Side-chain swaps in a nanobody modeled against a STAS/SEC14 domain-containing protein

The target, a STAS/SEC14 domain-containing protein from Gammaproteobacteria, had the sequence: MKGQITITHEGDHIKVLADGEKSYQFAEALWSQVIDECQKNQCFNVLGIATTTVPIETYDALEMADLFERLEIDGQYRIAWVEMNPEAYRTIFFIESVLSNRGLPGRVFLEVEEARNWLLKASHS

The starting binder, a nanobody numbered sequentially along its chain, was: QVQLVESGGGSVQAGGSLRLSCAASGSTSSIDVMGWFRQAPGKEREGVAALIVFNGRTYYADSVKGRFTVSLDNAKNTVYLQMNSLKPEDTALYYCAASTELYSKLLNPSVYDYWGQGTQVTVSA

Predicted structure:
Amino acid sequence: MKGQITITHEGDHIKVLADGEKSYQFAEALWSQVIDECQKNQCFNVLGIATTTVPIETYDALEMADLFERLEIDGQYRIAWVEMNPEAYRTIFFIESVLSNRGLPGRVFLEVEEARNWLLKASHS
Amino acid sequence: QVQLVESGGGSVQAGGSLRLSCAASGSTSSIDVMGWFRQAPGKEREGVAALIVFNGRTYYADSVKGRFTVSLDNAKNTVYLQMNSLKPEDTALYYCAASTELYSKLLNPSVYDYWGQGTQVTVSA
């Protein structure tokens, strides 16, 4: 597994900084650690930011949905994922659609401020 | 909690080089991004370069791309701006800046919380 992951509790959300391959192995390691941190801090708002500098590996959207189900990532979690690299955005956006079709959480953004605003709105509706 | 001190400014003829330094002290482990900004007389402060501390990824204004290089020495908590092929248009007061949050628009001064005092760069024809 190639990459870096930093996870910190920022009070009202868990901040995830990620730089690594877009692979199942990296995703499994990342989400397992994120879930552990959410449970430890009892905070289920997640802001993830991908700053990828390595080539994109093979990606399987169905495997990501299966991973979320296996890790029991459900509607308790509110997840905003930011892809700062436009080339990676299209691939990750497809995964958002697969997750949504299975009732799983996760929204993908190109800009951090939009993601943060969506994630931390206290009273929207 | 973060203090930034710039050095390395001065006068140089067009085509010359200068290296600016910015030493960070205080709560430096919380810094997510370091940036360089500049302000010429009668103009607004503009972003020059930025570096994400987590993975070293760099961003540059189009006007300096290929001529300026930002880098970080984590051991010294010091960010550098190497300025090559300097032009009279580069004459400005140069500021180091830091933020404890990661934003998409890293060359926008409004996203930075901490600022140095500035160091003058003067490029003569």

The site on the target comprised strand residues (Gln4, Thr6, Lys15, Leu17, Ala18, Asp19, Ile49), loop residues (Thr51 to Thr53, Met84, Leu110, Glu111) and helical residues (Val112, Glu113, Arg116). All structures and binding effects described here are model predictions, and experiments might show otherwise.

When T28V/N108D/S110E/V111K was modeled in the first trial, the complex was essentially unaffected. These swaps put a nonpolar side chain in CDR1 and charges in CDR3, but neither this variant nor the starting design could be placed reliably on the target. The starting design remained the running best.

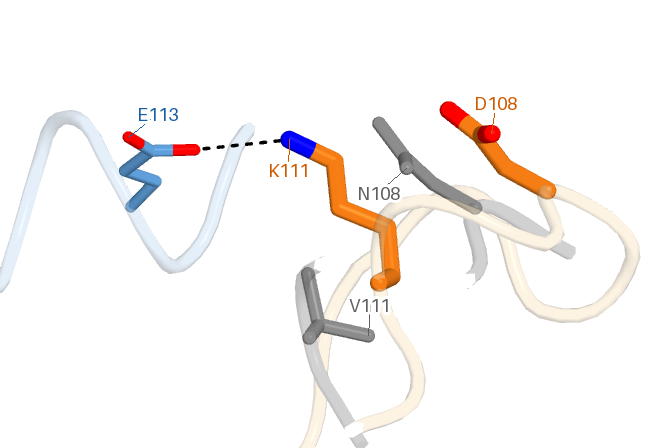
Binder swaps V111K and N108D with target Glu113, showing old side chains in gray, new ones in orange and target residues in blue. Only one of the repeated predictions is pictured each time, with dashes for its possible hydrogen bonds; the text follows the consensus of the predictions, so the two can differ.

S104A, in the second trial, was expected to weaken binding and was dropped. It removed a hydroxyl from CDR3, but without a dependable pose the loss could not be traced to a contact.

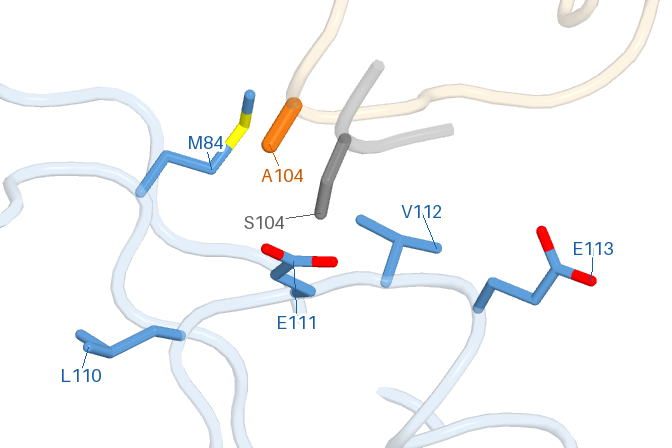
Binder swap S104A with target Met84 and Leu110 to Glu113.

With N55I/Y103T/N108R/V111K in place, the third trial's variant was predicted to engage the target worse than the running best. CDR2 gained a branched hydrocarbon, while CDR3 lost a ring and gained positive charge. The placement stayed uncertain, and no individual swap could be blamed.

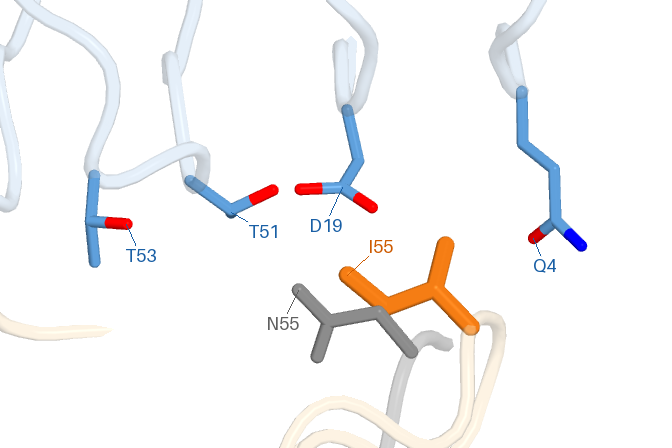
Binder swap N55I with target Gln4, Asp19, Thr51 and Thr53.

The fourth trial altered the binder by D32E/Y59F/Y103V/S104H, and its modeled grip loosened. Conservative swaps in CDR1 and CDR2 accompanied a shift of ring bulk from position 103 to 104 in CDR3. Again there was no trustworthy pose to explain the result.

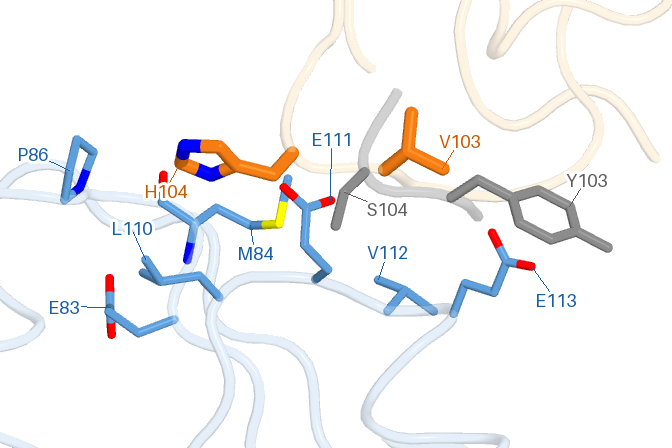
Binder swaps S104H and Y103V with target Met84 and Leu110 to Glu113.

When N55A was modeled in the fifth trial, the complex was stabilized, and this variant became the running best. A well-defined pose emerged, with the binder's Ala55 in CDR2 resting against the target's Asp19. A methyl group may fit there more easily than the larger, polar amide of asparagine.

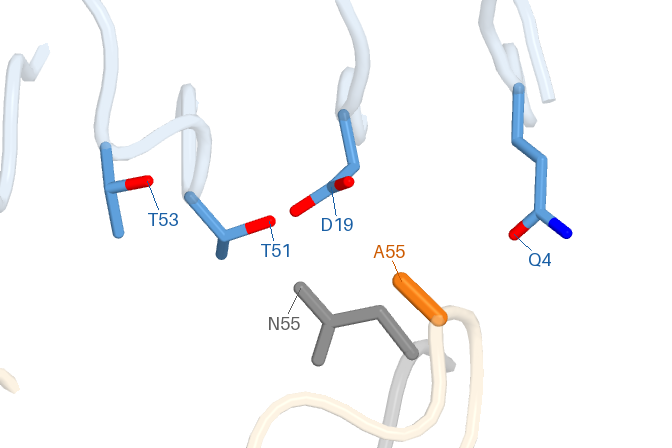
Binder swap N55A with target Gln4, Asp19, Thr51 and Thr53.

D32I/R57Y/L102Y/Y103T, the sixth trial, was expected to weaken binding greatly. In the running best, the binder's Asp32 and Arg57 formed salt bridges with the target's Lys15 and Asp19, respectively. Binder Leu102 lay against target Ile49 and Met84, its backbone hydrogen-bonded to Arg116, and binder Tyr103 touched target Glu113. The variant had no reliable pose. Removing the charged partners was a plausible cause, though the swaps were not separated.

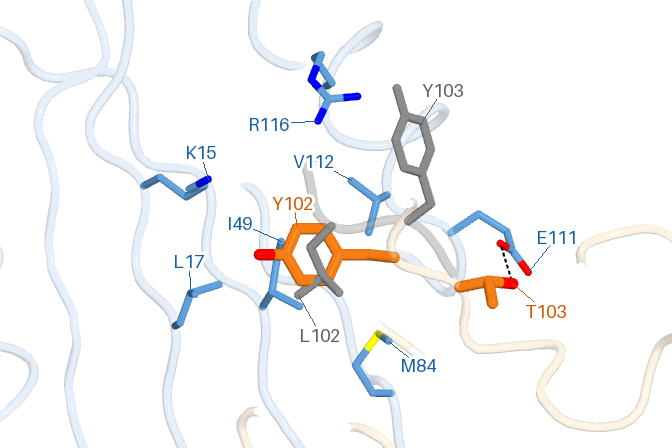
Binder swaps L102Y and Y103T with target Leu17, Ile49, Met84 and Arg116.

With S104D in place, in the seventh trial, predicted engagement was far worse than for the running best, and the pose became uncertain. The binder's Ser104 had hydrogen-bonded to the target backbone at Leu110 and Val112 while touching Glu111. In this version of the loop, aspartate may have been unable to keep those bonds while avoiding the glutamate's negative charge.

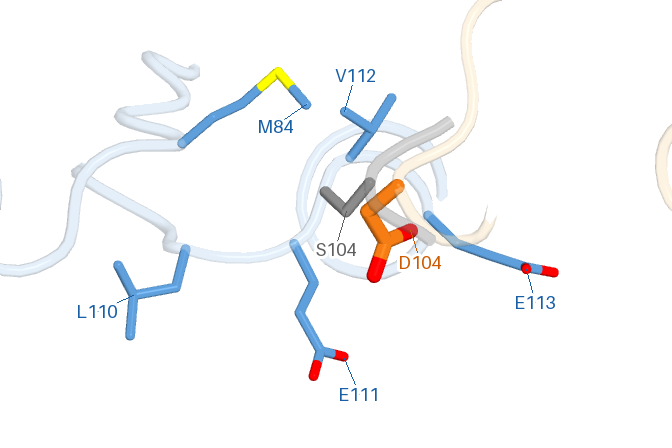
Binder swap S104D with target Met84 and Leu110 to Glu113.

The eighth trial altered the binder by S99I/L102F/Y103T/N108S, leaving its computed grip about as it was. The binder's Phe102 retained leucine's contacts and also reached the target's Leu17, Thr51 and Val112, while binder Thr103 hydrogen-bonded to target Glu113. Positions 99 and 108 made no lasting contact. Packing grew elsewhere too, but binder Ser104 lost its bond to the target's Leu110 backbone. The broader contact brought no clear advantage, and the running best stood.

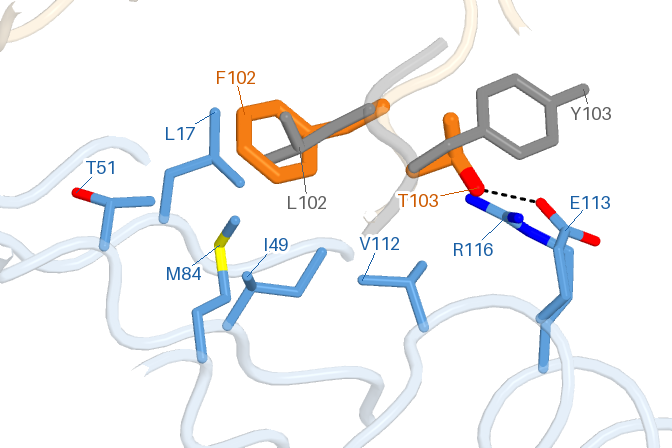
Binder swaps L102F and Y103T with target Leu17, Ile49, Met84 and Glu113.

When I52L/L102R/K105R was modeled in the ninth trial, the complex was strongly destabilized and lost its defined pose. The binder's Ile52 had rested on target Thr51, and its Lys105 had paired with target Glu111. Those two swaps preserved the side chains' character, whereas L102R introduced a charge where leucine had met the nonpolar Ile49 and Met84 of the target. It was therefore the likeliest cause, although it was not tested alone.

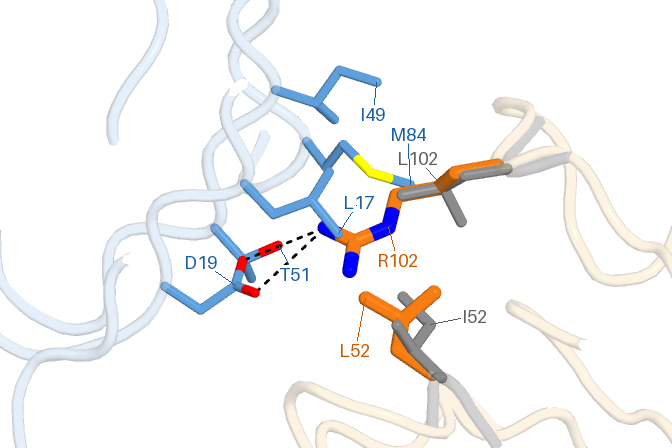
Binder swaps L102R and I52L with target Leu17, Ile49, Thr51 and Met84.

L102M/Y103T/S104D, the tenth trial, was expected to improve binding and was carried forward. The binder's Met102 lay against target Leu17 and Ile49, and Thr103 only grazed target Met84 and Val112. Binder Asp104 now packed against target Met84, Glu111 and Val112 and hydrogen-bonded to the Val112 backbone, despite the like charge nearby. Binder Phe54 lost its contact with target Thr6, and binder Glu101 its salt bridge with target Arg116. Since S104D alone had been very unfavorable, its effect evidently depended on its neighbors. A flexible methionine and a smaller residue at 103 may have let the loop seat the aspartate differently.

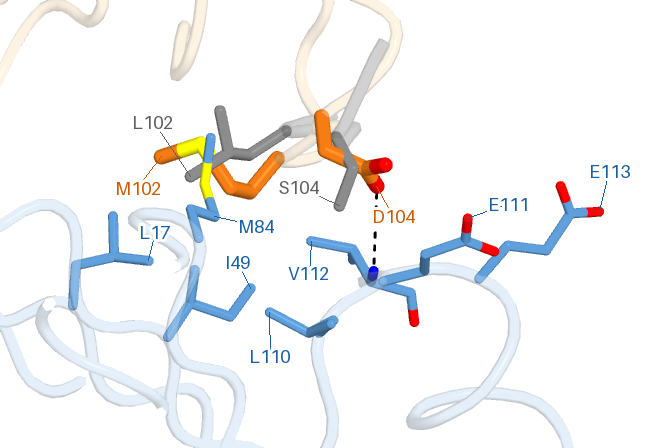
Binder swaps S104D and L102M with target Leu17, Ile49, Met84, Glu111 and Val112.

With F54I/T103S/D104Y in place, the eleventh trial's variant was predicted to engage the target far worse than the running best, with no dependable pose. The binder's Phe54 had covered the target's strand residues Gln4, Leu17, Ala18 and Asp19, a surface that isoleucine would probably span less well. Tyrosine at 104 also put a large ring where aspartate had bonded to the target backbone, so the loss could have arisen in either loop.

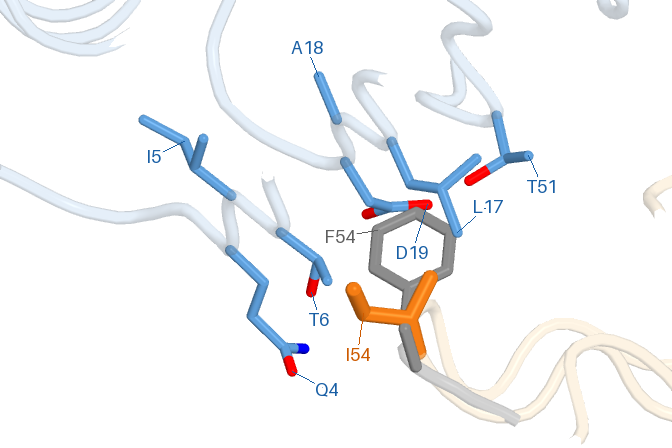
Binder swap F54I, with the variant laid onto the earlier design's pose, beside target Gln4, Leu17, Ala18 and Asp19.

The twelfth trial altered the binder by E101S, and its predicted grip was essentially unchanged. The binder's Glu101 had only brushed target Arg116, and serine made no persistent contact, suggesting that the charge contributed little here. The swap was not retained.

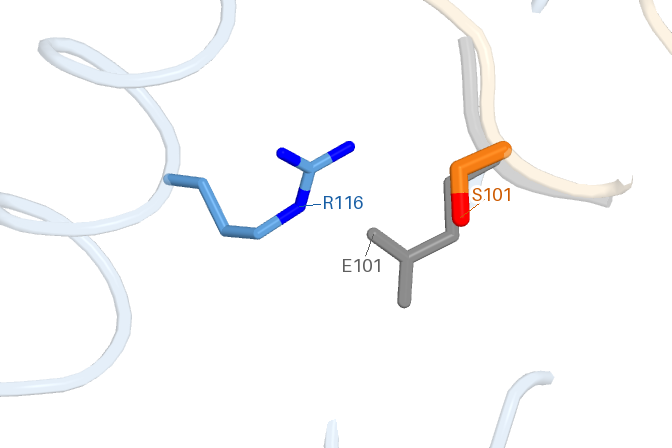
Binder swap E101S with target Arg116.

When S99N/E101S/N108D/V111K was modeled in the thirteenth trial, the complex was stabilized, giving a new running best. The binder's Lys111 formed a salt bridge with target Glu113, where valine had made no steady contact, and the backbone of binder Ser101 hydrogen-bonded to target Arg116. Binder Arg57 gained a bond to the target's Thr51 backbone and packing against Thr52, while Asn99 and Asp108 made no lasting contact. The new charge pair was a plausible contributor but was not isolated, and V111K had also been in earlier variants that brought no gain before a pose was established.

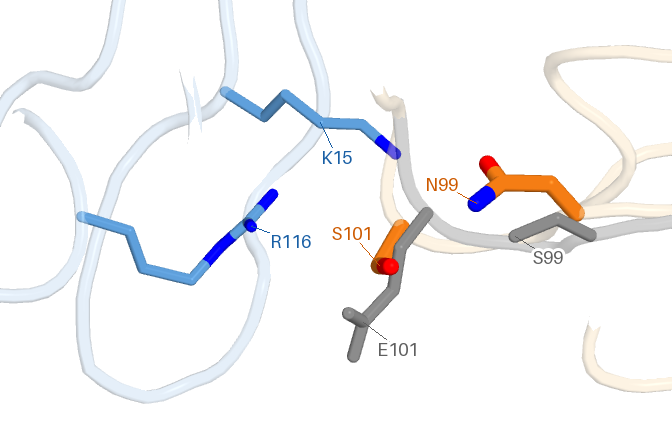
Binder swaps E101S and S99N with target Lys15 and Arg116.

F54W, the fourteenth trial, was expected to weaken binding and was set aside. Tryptophan kept the contacts with target Leu17, Ala18, Asp19 and Thr51 but lost those that phenylalanine now made with Gln4 and Thr6. Binder Ile52 left target Thr51, and binder Arg57 lost its hold on target Thr52 and Thr53. Despite some new packing elsewhere, the larger ring appeared to unsettle CDR2.

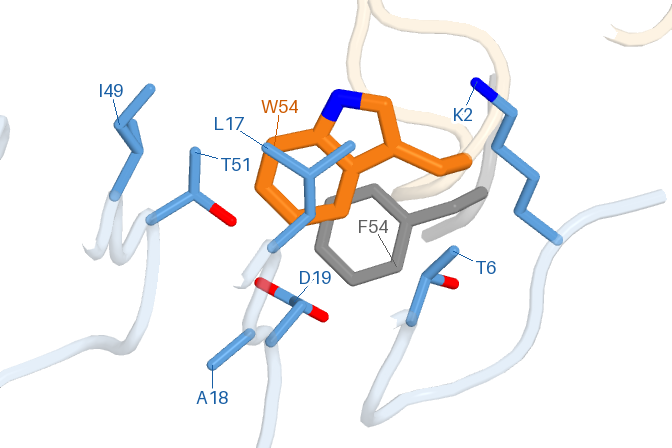
Binder swap F54W with target Thr6, Leu17, Ala18, Asp19 and Thr51.

With D104S in place, in the fifteenth trial, modeled engagement was worse than for the running best, which was kept. Serine preserved the bond to the target's Val112 backbone and the packing against Met84 and Val112, but no longer touched Glu111. Aspartate thus seemed to fill this position better in the remodeled loop, although the contacts only partly explained the difference.

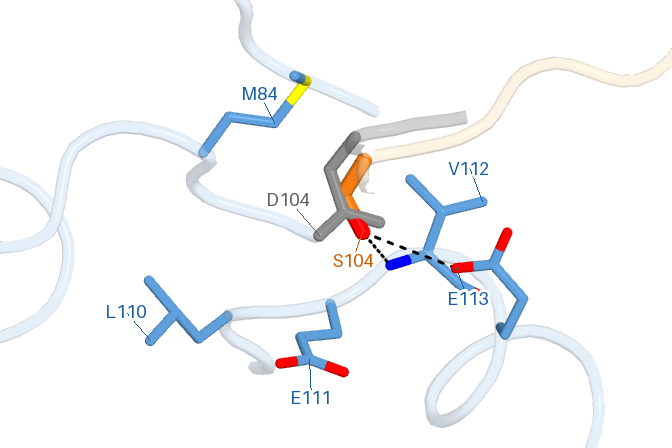
Binder swap D104S with target Met84, Glu111 and Val112.

The sixteenth trial altered the binder by A55N/S101E/D104S, and its computed grip loosened greatly. These returns to starting residues let binder Asn55 hydrogen-bond to target Asp19 and Thr51, and binder Glu101 form a salt bridge with target Arg116. However, the binder's Ser104 no longer packed against target Met84 or Val112, Phe54 lost contact with target Asp19 and Thr51, and Arg57 stopped packing against Asp19. The new polar bonds apparently did not repay the lost packing, in keeping with the single swaps that had favored Ala55 and Asp104.

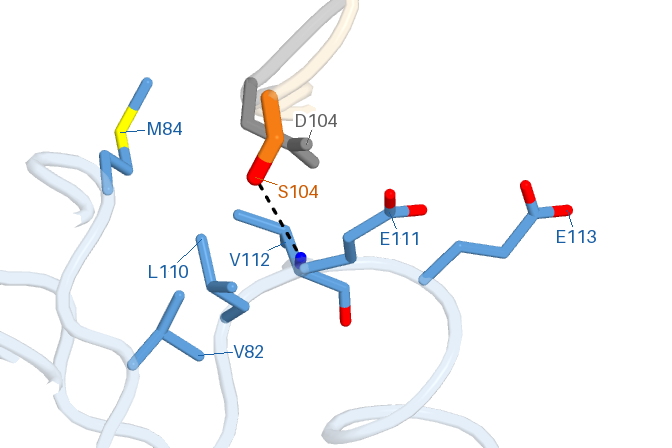
Binder swap D104S with target Met84 and Leu110 to Glu113.

The best design overall came from the thirteenth trial and carried N55A/S99N/E101S/L102M/Y103T/S104D/N108D/V111K. It was predicted to bind far better than the starting design, through a well-defined interface, and its sequence was: QVQLVESGGGSVQAGGSLRLSCAASGSTSSIDVMGWFRQAPGKEREGVAALIVFAGRTYYADSVKGRFTVSLDNAKNTVYLQMNSLKPEDTALYYCAANTSMTDKLLDPSKYDYWGQGTQVTVSA

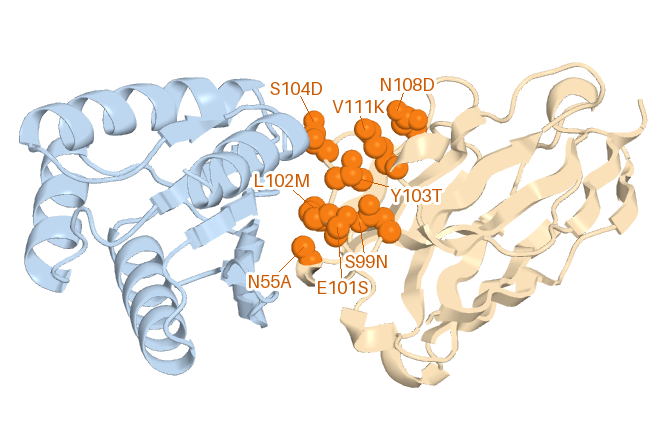
The whole final complex, with the target in pale blue, the binder in pale orange and side chains that differ from the start as orange spheres.

Against this target, the predictions favored a CDR2 that fitted closely over the strands, with phenylalanine at binder position 54, a small alanine at 55, and Ile52 beside target Thr51. In CDR3 they favored an uncharged, nonpolar side chain at 102 against target Leu17 and Ile49, with backbone bonds from 101 and 102 to target Arg116. Position 104 called for a compact polar residue bonding to the target's Val112 backbone, with aspartate preferred only in designs carrying Met102 and Thr103. Complementary charges completed the interface, pairing binder Asp32, Arg57, Lys105 and Lys111 with target Lys15, Asp19, Glu111 and Glu113, respectively, though none was tested alone.

The predictions disfavored tryptophan at binder position 54, asparagine at 55, and aspartate at 104 beside Leu102 and Tyr103. Less certainly, since these swaps came in groups, they argued against isoleucine at 54, arginine or tyrosine at 102, rings at 104, and removal of the charges at 32 and 57. Additional contacts did not by themselves improve predicted binding, least of all when they came at the expense of existing packing.